Target, a DUF4738 domain-containing protein from an unclassified Prevotella: MKTRKWLMIAAMGLMLTACQEKKQPYNIIVKKEQAPKSTKTLAIGDYVQKYHVEWLGKDYTITVAAKADSTLDKVSDGTRKYYDNRIALTIDREDGTQFLHREFTKNDFSAHVDAGYLDNSALVGIVYDKIDGDNLTFAVSVGSPDKSSDDYVPLLIKIGRTGSVSVSKDTRLDTSSADEAADEVF

Starting minibinder, 64 residues: NEEELKKREKNFWRRVRALYFRYGPPKETLEKIGDKLWERYKDDPDKEIDYEELMEAVEKAVNQ

The binder's first helix lies against target strands carrying Val127 and Tyr152, flanked by the target's Ser144–Asp150 loop and its tail, which ends at Phe186. All structures and outcomes here are computed predictions, and none has been measured. Each round makes substitutions in the reference, the best binder so far.

## Round 1

Problem: Binder Lys10 grazes the target's tail, while Arg14 rests on target Tyr152 and hydrogen-bonds to the backbone there and at Asp150. What do Lys10→Leu and Arg14→Ile do?

Solution: Predicted binding is greatly reduced, and no reliable pose emerges. Either substitution could be responsible.

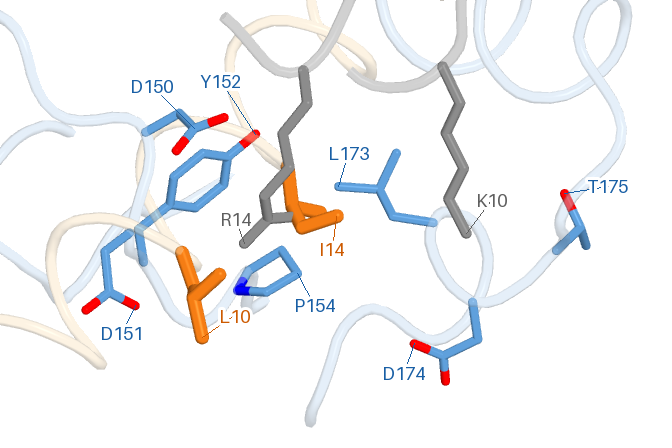
Lys10→Leu and Arg14→Ile overlaid on the earlier pose near target Tyr152 and Leu173, with old side chains gray, new ones orange and target residues blue. The close-ups each come from a single predicted structure, whose polar contacts are dashed; only those that persist from model to model count as bonds in the text.

## Round 2

Problem: What happens with Arg14→Ile alone, at the contact with target Asp150 and Tyr152?

Solution: It suffices for a large predicted loss, leaving the binder's placement uncertain. Isoleucine's side chain cannot hydrogen-bond, a likely cause.

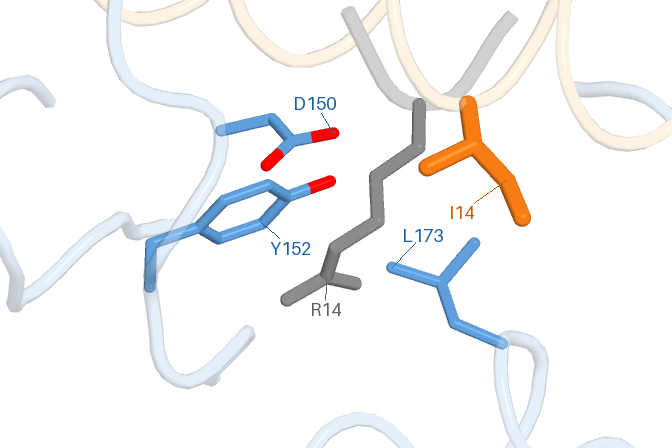
Arg14→Ile near target Asp150 and Tyr152.

## Round 3

Problem: Does the longer, unbranched side chain of Arg14→Met suit the same spot?

Solution: This variant is far inferior by the score and lacks a dependable pose. Flexibility apparently cannot replace a polar tip.

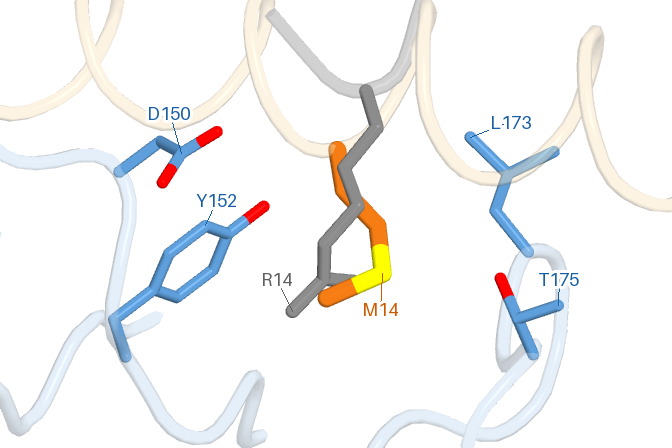
Arg14→Met near target Asp150 and Tyr152.

## Round 4

Problem: Binder Tyr20, in the first helix, touches target Val127 and hydrogen-bonds to target Tyr51. How does Tyr20→Gln fare?

Solution: Predicted binding is improved, and Gln20 enters the reference. It keeps only the Val127 contact. The binder shifts, bringing its Arg22 against target Val124 and its own Tyr51 against target Asp150, while its Arg17 loses a salt bridge to target Asp170. A smaller side chain may allow better seating.

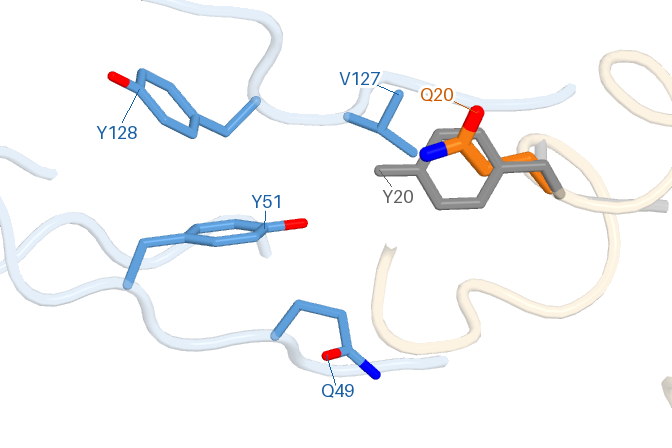
Tyr20→Gln near target Tyr51 and Val127.

## Round 5

Problem: Binder Arg14 hydrogen-bonds to target Tyr152, and binder Arg15 now forms a salt bridge with target Asp150. What follows from Arg14→His with Arg15→Lys?

Solution: The pair is predicted to be deleterious. Lys15 keeps the bridge and His14 bonds to target Tyr152 and Leu173, but the binder moves and its Phe21 loses a backbone hydrogen bond to target Tyr47. Neither substitution can be singled out.

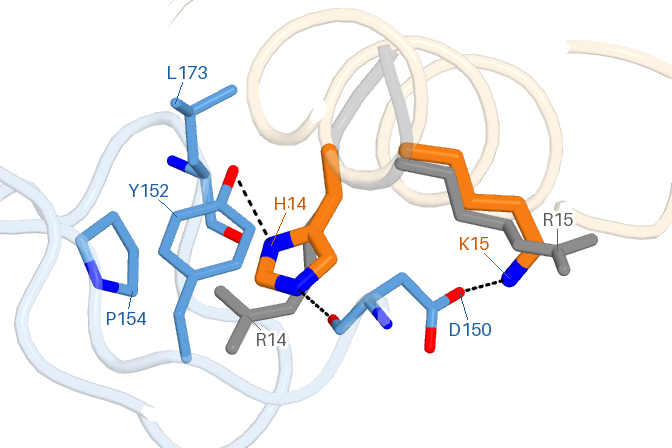
Arg14→His and Arg15→Lys near target Asp150 and Tyr152.

## Round 6

Problem: Binder Phe21 sits on the target's strands, among Gly125, Val127, Ala139, Val140, Ser141 and Tyr152. What does Phe21→Arg do?

Solution: It is predicted to destabilize the complex severely, with no credible pose. Burying a charge in this largely nonpolar patch is probably costly.

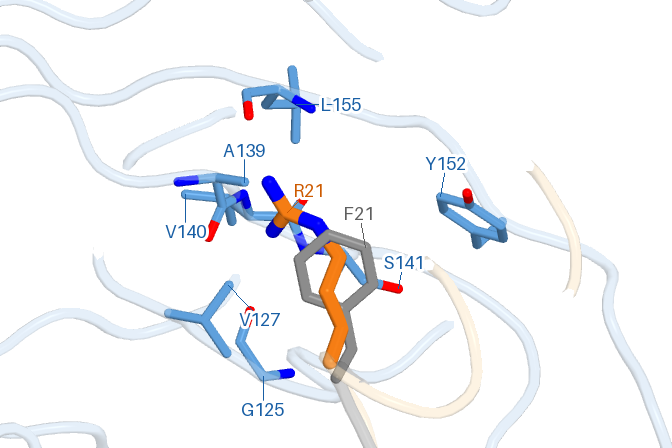
Phe21→Arg overlaid on the earlier pose near target Val127, Ala139 and Tyr152.

## Round 7

Problem: Binder Arg15 pairs with target Asp150, and Lys27, in the second helix, brushes target Asp129. What about Arg15→Pro with Lys27→Ala?

Solution: The predicted loss is large, and the binder cannot be placed reliably. Proline may disrupt the first helix besides removing the salt bridge, though its effect is not isolated.

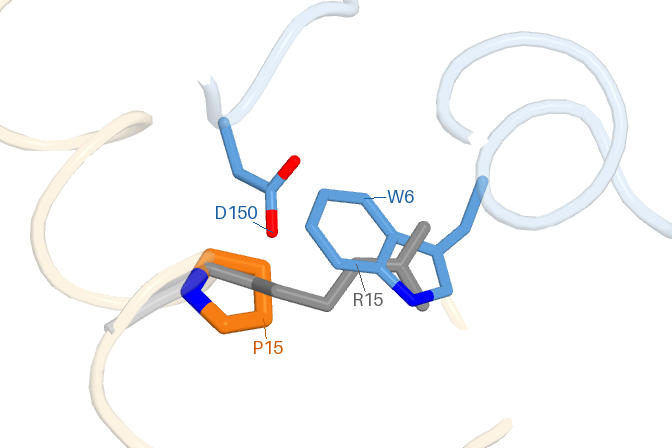
Arg15→Pro with target Trp6 and Asp150.

## Round 8

Problem: Binder Gln20 touches target Val127, at the patch under binder Phe21. What if Gln20→Phe and Phe21→Arg move the ring one position earlier?

Solution: Predicted binding is sharply reduced, without a trustworthy pose. The neighboring ring apparently cannot compensate for Arg21.

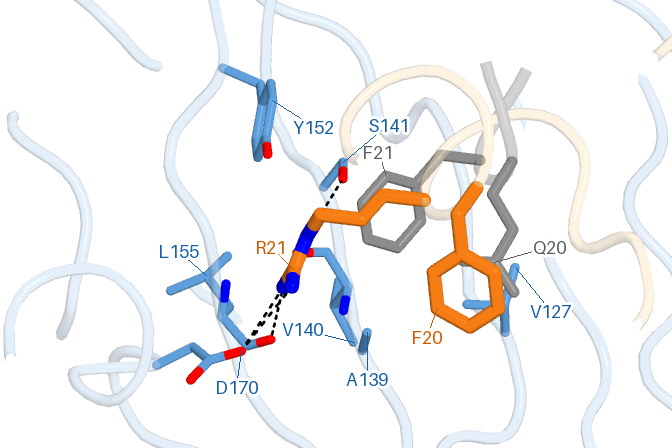
Gln20→Phe and Phe21→Arg near target Val127 and Tyr152.

## Round 9

Problem: Binder Arg17 touches target Phe186 and lies near the like-charged Arg172; binder Ala18 meets target Asp150 and Tyr152. How do Arg17→Trp and Ala18→Trp fare?

Solution: Together they are predicted to be strongly deleterious, and the pose is unresolved. Crowding is plausible, especially in the space alanine occupies.

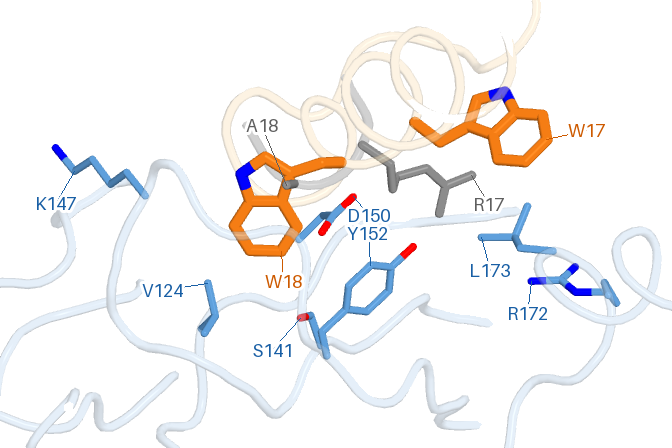
Arg17→Trp and Ala18→Trp near target Tyr152 and Arg172.

## Round 10

Problem: Binder Arg14 and Phe21 both lean on target Tyr152. What comes of Arg14→Tyr with Phe21→Tyr?

Solution: The variant is inferior by the score. Most contacts persist, but position 21 loses its backbone bond to target Tyr47. The missing charge or a buried hydroxyl could be responsible.

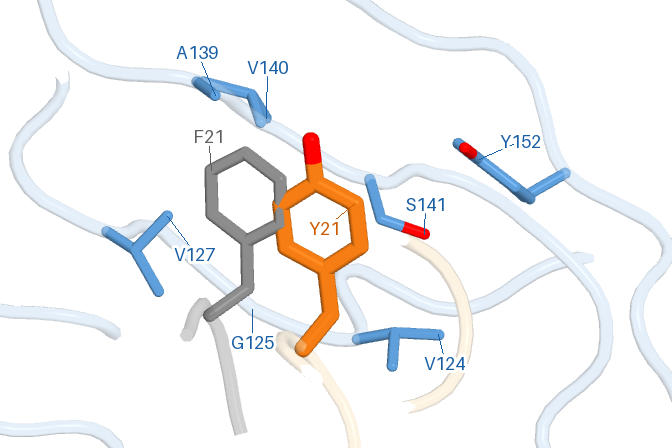
Phe21→Tyr near target Val127, Ala139 and Ser141.

## Round 11

Problem: Binder Arg15 bridges to target Asp150, while binder Lys27 skims target Asp129. What do Arg15→Leu and Lys27→Gly do?

Solution: Predicted binding is reduced. In a shifted pose, Leu15 touches Asp150 without pairing charges, and Gly27 makes no lasting contact. The lost bridge may matter, as may glycine's tendency to loosen helices.

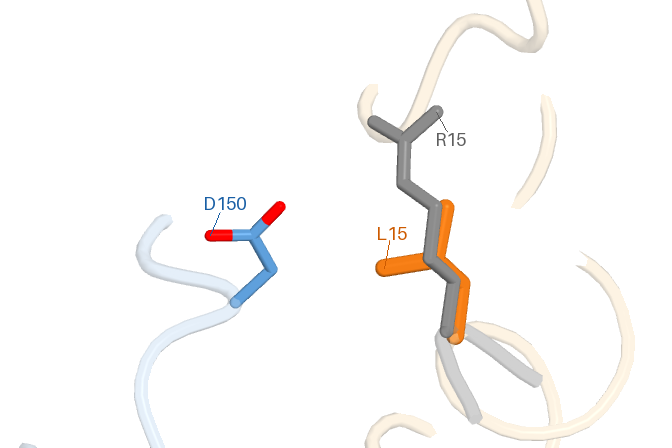
Arg15→Leu near target Asp150, with the old binder overlaid on the new pose.

## Round 12

Problem: Binder Arg22 touches target Val124 and Lys147 and hydrogen-bonds to the target backbone at Ser144, Pro145 and Asp146. How does Arg22→Tyr compare?

Solution: It is predicted to be roughly neutral and is not kept. Tyrosine retains the bonds to Ser144 and Asp146 and packs more broadly, perhaps offsetting packing lost elsewhere at target Asp150.

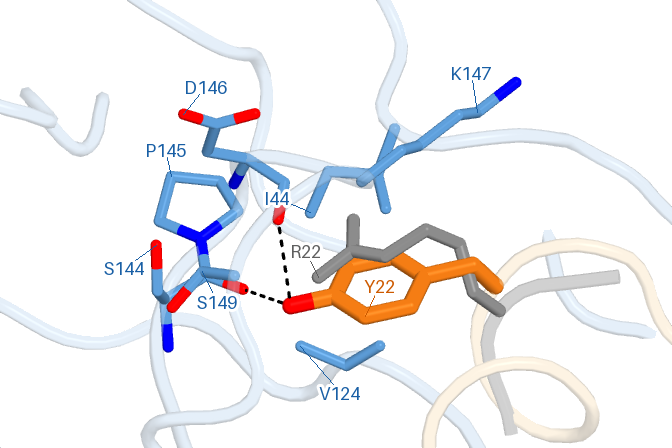
Arg22→Tyr near target Ser144, Asp146 and Lys147.

## Round 13

Problem: Binder Asn11 lightly contacts target Thr175, and binder Arg22 holds the target loop around Asp146. What results from Asn11→Glu with Arg22→His?

Solution: A predicted gain carries both into the reference. His22 keeps the Asp146 backbone bond. Glu11 sits near the like-charged target Asp150, yet binder Arg14 gains a salt bridge to that residue, and binder Tyr51 bonds to the backbone of target Ser149. These indirect changes may explain the gain, which belongs to the pair.

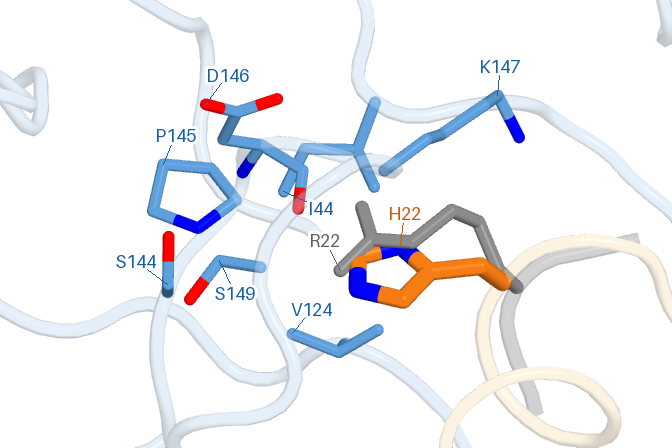
Arg22→His near target Pro145, Asp146 and Lys147.

## Round 14

Problem: Binder Lys6 has no persistent target partner, while Phe21 covers the patch around target Val127. What do Lys6→His and Phe21→Trp bring?

Solution: They are predicted to destabilize the complex. His6 grazes target Asp183, and Trp21 adds hydrogen bonds to target Tyr47 and Ala139. However, the binder shifts and its Arg15 loses the bridge to target Asp150, possibly because the larger ring displaces the helix.

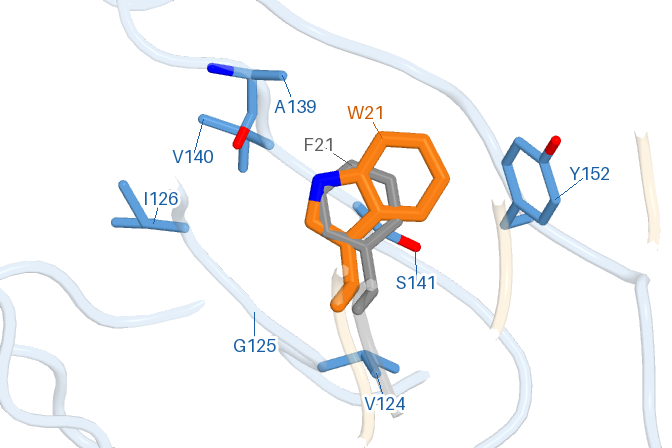
Phe21→Trp near target Val124, Ala139 and Tyr152.

## Round 15

Problem: Binder Glu11 lies near target Asp150, and Gly24, in a binder loop, bonds through its backbone to target Gln49. How do Glu11→Asp and Gly24→Gln fare?

Solution: The pair is predicted to be beneficial and joins the reference. Asp11 rests on target Thr175, Gln24 meets target Tyr47 and Gln49, and binder Lys6, Lys7 and Lys10 gain contacts with the target's tail. Less repulsion and added packing may outweigh the loss of binder Arg14's salt bridge.

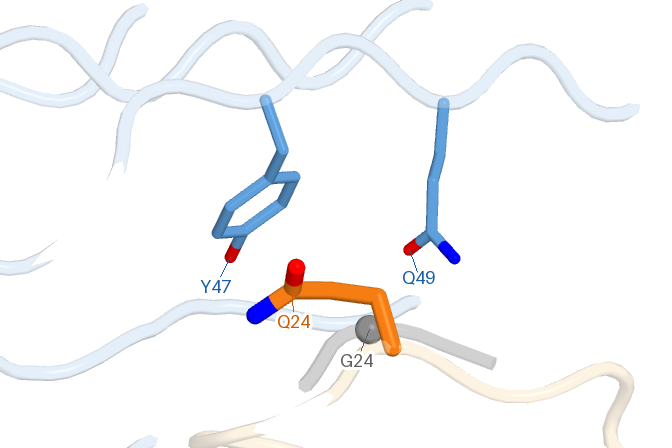
Gly24→Gln near target Tyr47 and Gln49.

## Round 16

Problem: Binder Arg14 bonds to the backbone of target Asp150 and lies against target Tyr152 and Leu173. What does Arg14→Glu do?

Solution: Predicted binding is reduced. Glu14 keeps a backbone bond to Tyr152 and touches Leu173, but the Asp150 bond disappears, as does tail packing by binder Lys6 and Lys7. An acid probably suits this acidic neighborhood poorly.

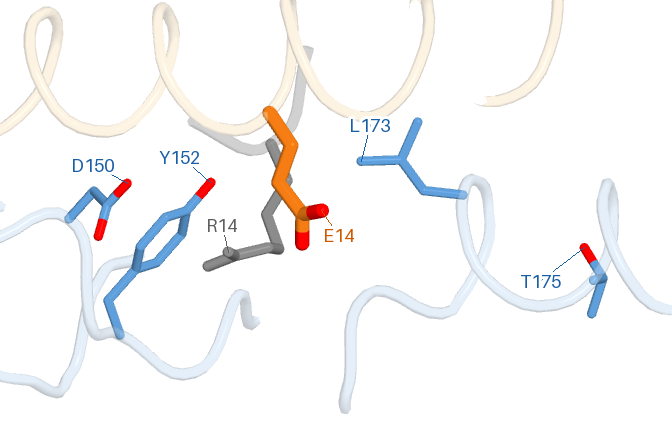
Arg14→Glu near target Asp150, Tyr152 and Leu173.

## What the predictions favor

The best design comes from round 15 and is far superior to the start by the score. It carries Asn11→Asp, Tyr20→Gln, Arg22→His and Gly24→Gln.

Final sequence: NEEELKKREKDFWRRVRALQFHYQPPKETLEKIGDKLWERYKDDPDKEIDYEELMEAVEKAVNQ

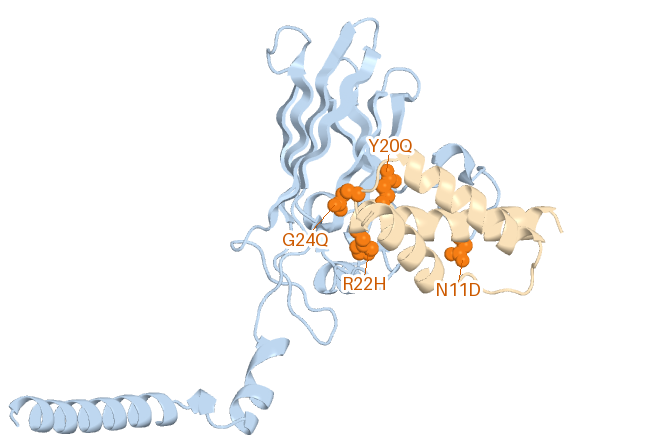
The final complex, with the target pale blue, the binder pale orange and side chains differing from the start as orange spheres.

The predictions favor a binder helix that sets Phe21 on the target's nonpolar strand patch and presents Arg14 and Arg15 to the region of target Asp150 and Tyr152. Glutamine is preferred to tyrosine at binder position 20, while position 22 accepts varied hydrogen-bonding side chains. His22, Asp11 and Gln24 are supported only through paired substitutions. Binder Trp13, Val16 and Leu30 offer nonpolar packing to target Phe186, though none is varied here.

The predictions disfavor nonpolar or acidic residues at binder position 14 and arginine at 21. Less certainly, since the evidence comes from pairs, they also disfavor larger rings at 21, proline or leucine at 15, and tryptophans at 17 and 18.